Reading a minibinder interface on ribosomal RNA large subunit methyltransferase E

The binder covers an arginine-rich helical stretch near the target's N-terminus and extends across neighbouring helices, loops and strands that mix charged and nonpolar side chains. The target is ribosomal RNA large subunit methyltransferase E from Pseudomonadota, and its partner is an acidic, 93-residue minibinder.

Target sequence: MGSKRASRSRNWAARQNRDPYVKKARESDYRSRAAYKLQQLDEKERLLRTGMSVVDLGAAPGSWSQYAAAKVGSTGIVVAVDRLDMGKISGVTGIKGDFLEDSVVKELSEVLGERPADLVISDLAPNLTGISSVDQTAMTDLVLAAVQFALRHLGPKGVFVGKFFEGEQADALRHKVEKAFSVVRVRKPDASRAKSAEAYFVARQPLDRGEVCVS

Starting binder sequence: QPNQDQLIDLTVEAILQELDRIMEEGEDDEDDDEMSEEEDREFLRLVVMSDEFEDHFYDFMESQGATTMQVDIDFLLAEVDMEEVLKEWLARQ

The predicted pose of the binder on its target:
């Protein structure tokens, strides 16, 4: 009698790799499922190309930054910002801290120099309390803070990509983002489950007088 | 509704449930060598990335009172200590 765990584990794993379309879509070395979502957004919206400067907000564990670094190459810049430590990622400059703090903004400016960011990406989520109204407001405030950060750091052709949750507050949030950017699209990558409320803004070309209120 | 620490605990439970389901529903082949630690880690990684786990995860979270806004599978998986999950699961075998 052989090891049932080994046999069942290996047979299950083999079934995951039988579909050549699934295998082809997952050949990249992902740190998490999140990288696959960014890949789908990039393919749809053409977010990343060689030489771009990218800021990744809420980057830990680093899957989005890893994907971005591969796409922008050695002539590009990827800066990953998170309160959490990340392991070293080739081609990525990590900044530990809260992106709202002046010390983090200063460190970011030292990395970018006078170059504006071409892309700001954000997969941020708040620490949930379990009280729905508080958590919905916290998510909205966090998205708006990320948008405000993007408006400060993006060049005139820049793009913001940020997670939000569809629902009661989403229309008001979208209207605020639309006041800040010339073109705003909402995308739900195929990797996001249909039951999930998760969706992404893809907001292009910050307006000269674009502002959002955080509160 | 669950708070974030409770959601992390529920995520661990969802992973353990899916691992157990794979073992219970699996069919044995010929005798195989025991899996290495590296193979166990890769197996766990494939499980948590699978569509089957995602379906189970969201159904389980809903059954526990979590809302669709609360359940961010990628964030919650990143908060989980996967080495501890694997150790716990192997100890149950």
């Amino acid at each position: 009698m052989g090891s049932k765990r080994a046999s069942r584990s290996r047979n299950w794993a083999a079934r995951q790799n039988r579909d050549p379309y699934v295998k082809k879509a997952r050949e990249s070395d992902y740190r998490s499922r999140a990288a696959y979502k960014l890949q789908q957004l990039d393919e749809k919206e053409r977010l990343l190309r060689t030489g771009m400067s990218v800021v990744d907000l809420g980057a830990a564990p680093g899957s989005w930054s890893q994907y971005a670094a591969a796409k922008v190459g050695s002539t590009g810049i990827v800066v990953a910002v998170d309160r959490l430590d990340m392991g070293k990622i080739s081609g990525v400059t990590g900044i530990k801290g809260d992106f709202l703090e002046d010390s983090v903004v200063k460190e970011l400016s030292e990395v970018l120099g006078e170059r504006p960011a071409d892309l700001v990406i954000s997969d941020l989520a708040p620490n949930l309390t379990g009280i729905s109204s508080v958590d919905q407001t916290a998510m909205t405030d966090l998205v708006l803070a990320a948008v405000q950060f993007a408006l400060r750091h993006l060049g005139p052709k820049g793009v913001f990509v940020g997670k939000f949750f569809e629902g009661e507050q989403a229309d008001a949030l979208r209207h605020k983002v639309e006041k800040a950017f010339s073109v705003v699209r909402v995308r739900k990558p195929d990797a996001s489950r249909a039951k999930s409320a998760e969706a992404y803004f893809v907001a292009r070309q910050p307006l000269d007088r674009g502002e959002v209120c955080v509160s | 509704q669950p708070n974030q620490d409770q959601l992390i605990d529920l995520t661990v439970e969802a992973i353990l449930q899916e691992l157990d389901r794979i073992m219970e529903e699996g069919e044995d082949d010929e005798d195989d060598d025991e899996m290495s630690e590296e193979e166990d880690r890769e197996f766990l990684r494939l499980v948590v990335m699978s569509d089957e786990f995602e379906d189970h995860f969201y159904d389980f979270m809903e059954s526990q009172g979590a809302t669709t806004m609360q359940v961010d599978i990628d964030f919650l998986l990143a908060e989980v200590d996967m080495e501890e999950v694997l150790k716990e699961w192997l100890a149950r075998q």

All structures and binding changes described here are computed predictions, not experimental observations. Each mutant is made from, and compared with, the working design, which is initially the starting binder.

1. Problem: Binder loop residue Met35 rests against target Ala6 and Ser9. What does M35E do? Solution: Predicted binding is reduced. The mutant cannot be placed reliably on the target, but a likely cost is putting a charge where a nonpolar side chain lay against the helix.

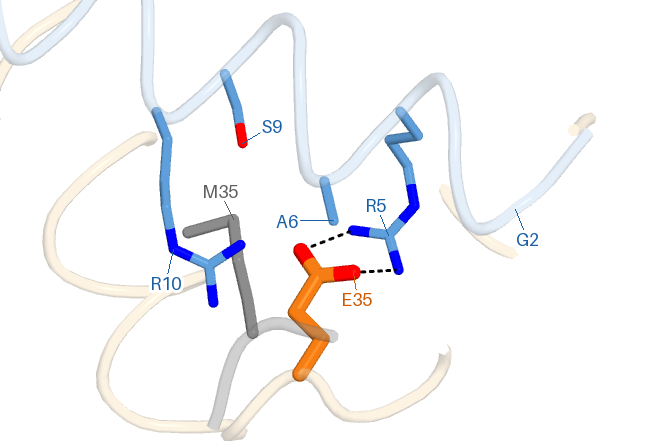
M35E near target Ala6, Ser9 and Arg10, with the old side chain gray, the new one orange and target residues blue. Only one of the repeated predictions is pictured each time, with dashes for its possible hydrogen bonds; the discussion ignores those that don't recur across predictions.

2. Problem: Binder Glu24 only grazes target Arg8, while Met35 meets target Ala6 and Ser9. How does E24K+M35D fare? Solution: Predicted affinity decreases, and the arrangement is again uncertain. The edits cannot be separated, although both mutants with an acid at position 35 fit a preference for nonpolar packing there.

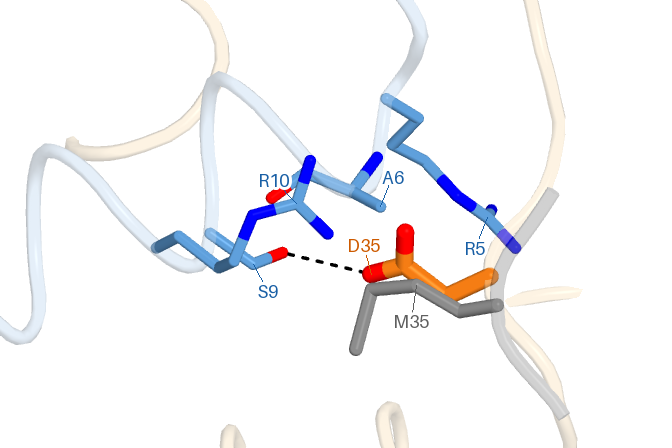
M35D beside target Ala6, Ser9 and Arg10.

3. Problem: The backbone of binder loop residue Glu27 hydrogen-bonds to target Asn11, and Leu90 in binder helix 5 touches target Arg5. What follows from E27R+L90F? Solution: Predicted binding is greatly reduced, with no dependable model of the contacts. Arginine may be repelled by this basic target helix, phenylalanine may fit poorly, or both.

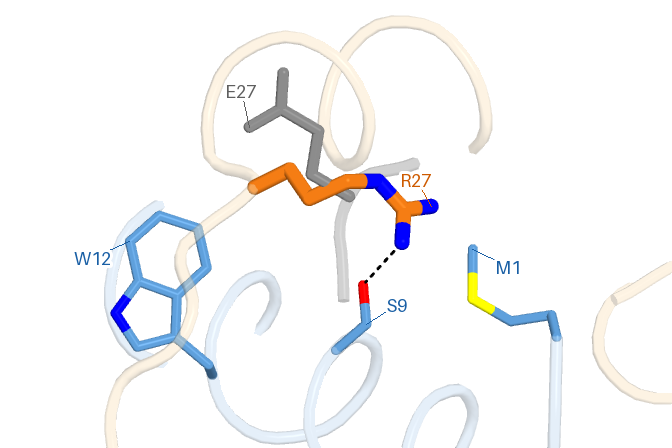
E27R with target Met1, Ser9 and Trp12.

4. Problem: Ser50, between binder helices 2 and 3, sits against target Trp12. What is the effect of S50M? Solution: Predicted affinity decreases. No trustworthy placement emerges, so crowding of the tryptophan by the longer side chain is only a possibility.

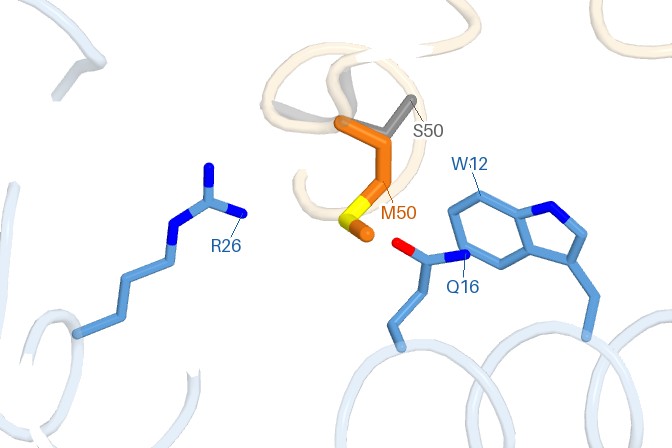
S50M laid onto the earlier design's pose, near target Trp12, Gln16 and Arg26.

5. Problem: In the binder's loops, Pro2 brushes target Gly130, and Met69 lies against target Asp135, Gln136 and Phe165. What happens with P2T+M69I? Solution: Predicted binding is reduced, and the new contacts are unresolved. Branched isoleucine may lack methionine's reach, though replacing the rigid proline could also matter.

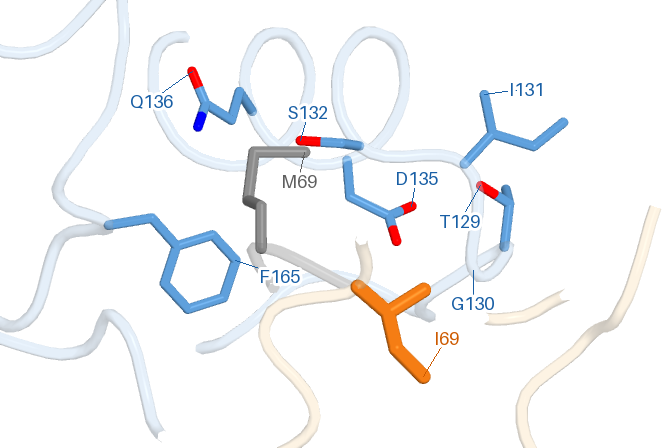
M69I near target Asp135, Gln136 and Phe165.

6. Problem: Glu54 in binder helix 3 touches target Arg33 and Arg193, forming a salt bridge with the former. How does E54Y compare? Solution: Predicted affinity increases greatly, and this mutant becomes the working design. Tyr54 gives up the salt bridge but lies against both arginines, suggesting that a broad aromatic face suits their flat guanidinium groups. Elsewhere, binder Arg45 gains hydrogen bonds to the backbone of target Ala25 and Tyr30, while binder Gln4 loses its hydrogen bond to target Asn127.

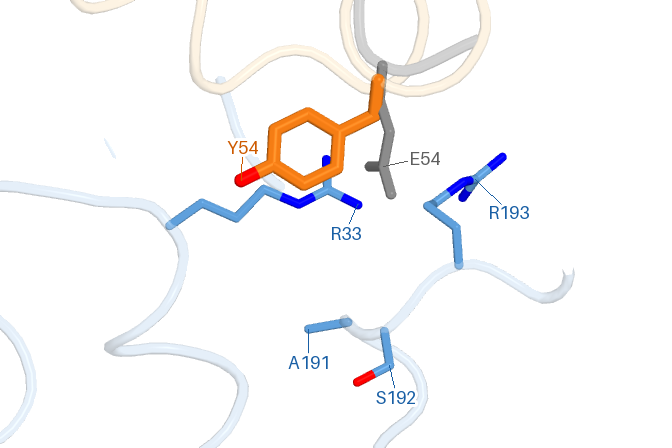
E54Y with target Arg33 and Arg193.

7. Problem: Leu46 in binder helix 2 contacts target Trp12, Val22 and Arg26, and Phe75 in binder helix 4 contacts target Ala125. What does L46A+F75Q do? Solution: Predicted binding is improved, and both edits are carried forward. Of leucine's partners, Ala46 keeps only Trp12, while Gln75 hydrogen-bonds to the backbone of Ala125. Less bulk may help the helix settle, and an amide may suit exposed backbone, but neither edit is tested alone.

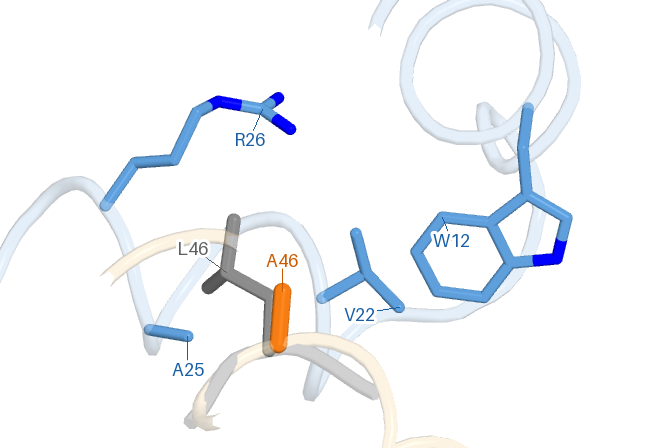
L46A beside target Trp12, Val22 and Arg26.

8. Problem: Met49 in binder helix 2 touches target Ala25, Arg33 and Tyr36, and binder loop residue Gln70 touches target Leu128, Gln136 and Phe165. What is expected of M49K+Q70H? Solution: Predicted affinity decreases. The binder shifts: Lys49 keeps a backbone hydrogen bond to Arg33 but now lies against target Tyr30, and His70 no longer reaches Leu128. Lost nonpolar packing at either position could be responsible.

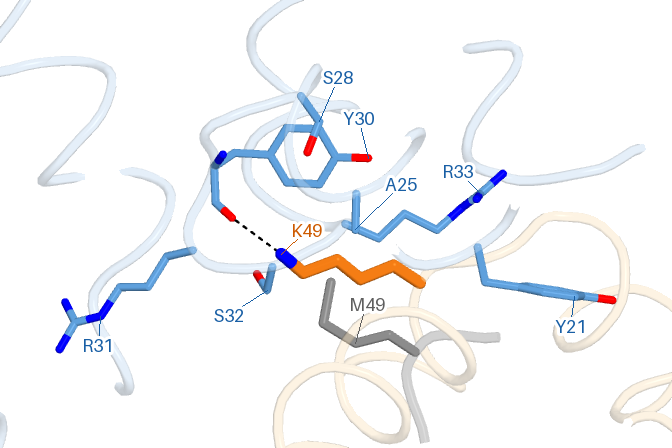
M49K among target Ala25, Tyr30 and Arg33.

9. Problem: Arg45 in binder helix 2 hydrogen-bonds to the backbone of target Ala25 and Tyr30. How does R45I fare? Solution: Predicted binding is essentially unchanged, and the working design keeps arginine. Ile45 rests on target Arg31 instead, so either the hydrogen bonds contribute little or new packing offsets their loss.

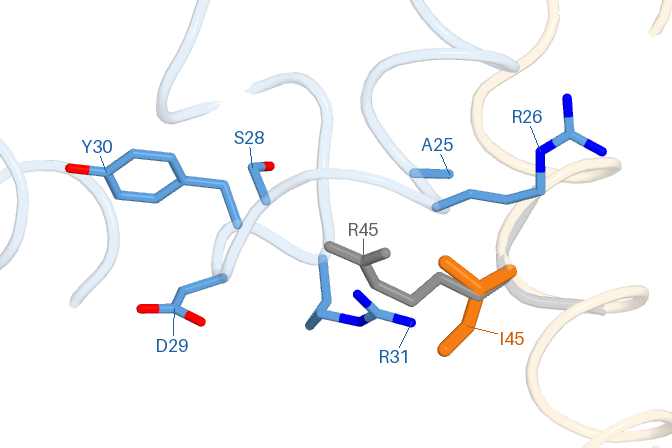
R45I near target Ala25, Tyr30 and Arg31.

10. Problem: Ile22 in binder helix 1 leans on target Trp12. What follows from I22Y? Solution: Predicted affinity stays about level, and the edit is not kept. Tyr22 meets target Arg15, which also gains a salt bridge with binder Glu25. Lost contacts with target Lys4, Arg8 and Asn11 may cancel these gains.

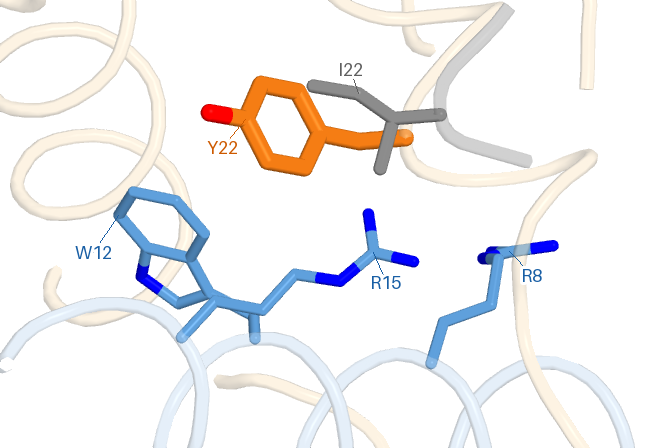
I22Y with target Arg8, Trp12 and Arg15.

11. Problem: Glu39 in binder helix 2 pairs with target Arg10. Asp74 in binder helix 4 pairs with target Lys37 and touches target Ala34, close to the target's acidic Glu198. What does E39R+D74N do? Solution: Predicted binding is sharply reduced, leaving no reliable picture of the complex. Removing both salt-bridging acids and setting arginine against arginine probably outweighs any relief near Glu198, although each edit's share is unknown.

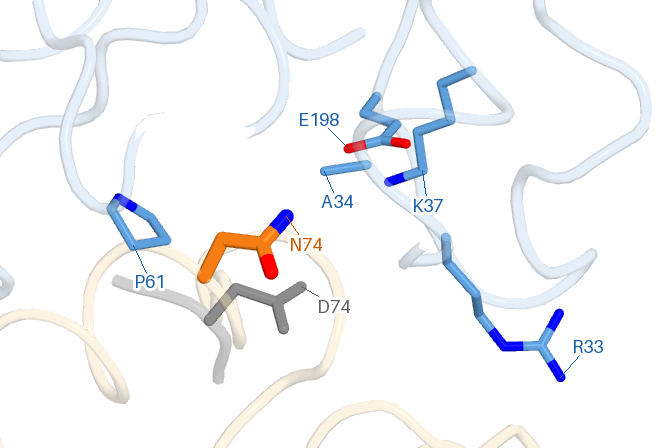
D74N near target Ala34, Lys37 and Glu198.

12. Problem: Binder Ser50 still sits against target Trp12. What is the effect of S50D? Solution: Predicted affinity decreases. Asp50 keeps that contact, and the mixed changes elsewhere offer no clear explanation. Together with S50M, the result suggests that this spot prefers a small, uncharged side chain.

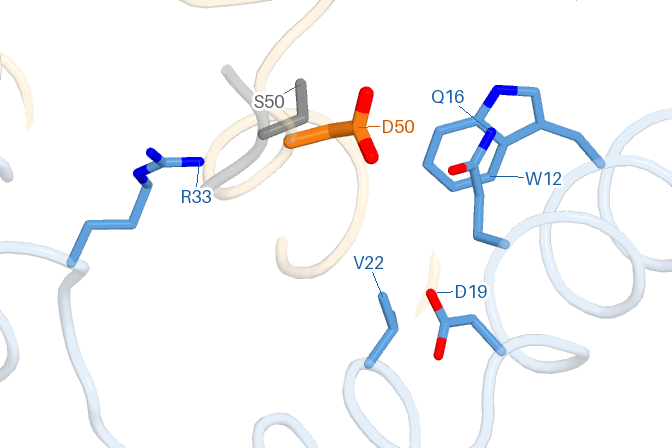
S50D beside target Trp12, Gln16 and Asp19.

13. Problem: The binder's terminal Gln1 touches target Gly130. Gln4 in binder helix 1 touches target Asn127 and hydrogen-bonds, through both backbone and side chain, to the backbone of target Leu128. How does Q1L+Q4K compare? Solution: Predicted affinity decreases steeply. The binder moves, and both new residues only skim the target loop. Loss of the Gln4 hydrogen bonds is a plausible cause, but Q1L may contribute.

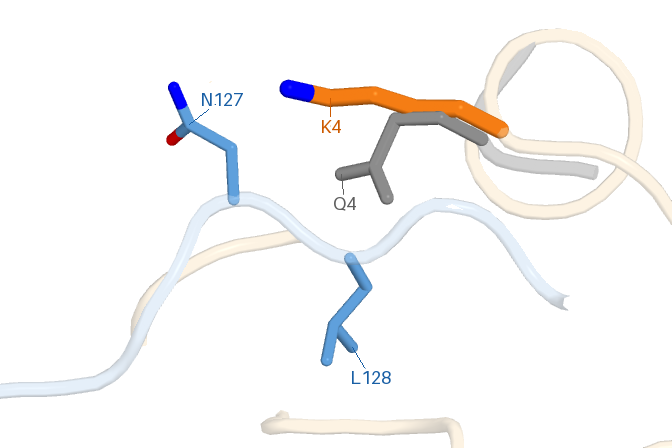
Q4K near target Asn127 and Leu128, with the old binder laid onto the new pose.

14. Problem: The backbone of binder loop residue Asp29 hydrogen-bonds to target Ser7, and binder Gln70 contacts target Leu128, Gln136 and Phe165. What happens with D29E+Q70F? Solution: Predicted binding is improved, and both edits join the working design. Glu29 preserves the backbone bond, while Phe70 keeps glutamine's partners and adds target Ser132 and Ala197. The ring may fill this partly nonpolar patch more fully, though its effect is not isolated. Binder Glu62 and Thr68 also gain polar contacts with target Arg193.

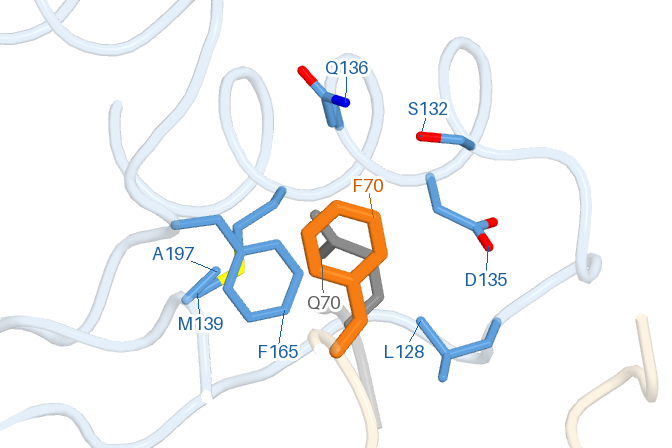
Q70F among target Leu128, Ser132, Gln136, Phe165 and Ala197.

15. Problem: Binder loop residue Glu30 has no lasting target contact, and binder Gln75 now only brushes target Ala125 and Pro126. What does E30D+Q75Y do? Solution: Predicted binding is reduced. Asp30 remains unengaged and Tyr75 hydrogen-bonds to target Asn127, but binder Phe70 loses touch with target Leu128 and Ser132, and binder Asp33 loses its backbone bond to target Arg10. Either edit may be disturbing its neighbours.

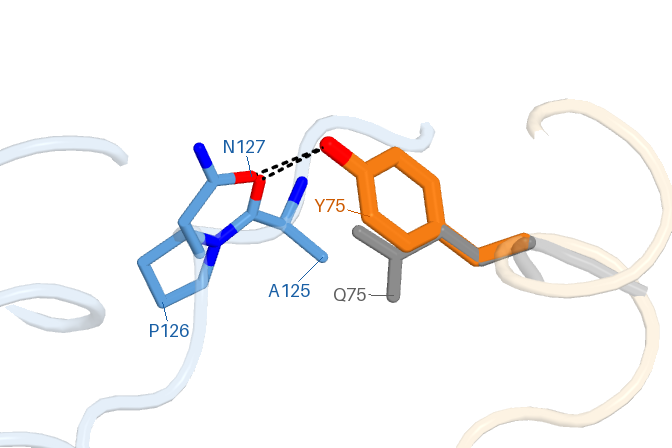
Q75Y beside target Ala125, Pro126 and Asn127.

The best design overall is mutant 14, which carries D29E+L46A+E54Y+Q70F+F75Q. Its predicted binding is greatly improved over the start, and its interface is modelled with confidence.

Final binder sequence: QPNQDQLIDLTVEAILQELDRIMEEGEDEEDDDEMSEEEDREFLRAVVMSDEFYDHFYDFMESQGATTMFVDIDQLLAEVDMEEVLKEWLARQ

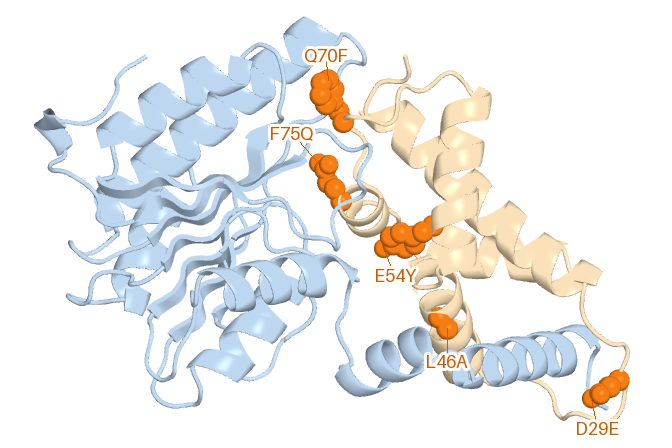
The whole final complex, with the target pale blue, the binder pale orange and side chains that differ from the start as orange spheres.

For this target, the predictions favor aromatic side chains at two binder sites: tyrosine at 54 against target Arg33, the clearest single gain, and phenylalanine at 70 against target Leu128 and Phe165, supported only alongside D29E. Binder Ala46 and Gln75 are likewise favored as a pair. Along the target's N-terminal helix, the binder does best with nonpolar Met35 and small, neutral Ser50, while positions 22 and 45 tolerate the alternatives tried.

Paired edits suggest, less directly, keeping binder Gln4 for hydrogen bonds to the target backbone, methionines at 49 and 69 for packing, and acids at 39 and 74 opposite target Arg10 and Lys37. The predictions argue against acids at binder position 35, extra length or negative charge at 50, and, more tentatively, new positive charges facing the target's arginine-rich helix.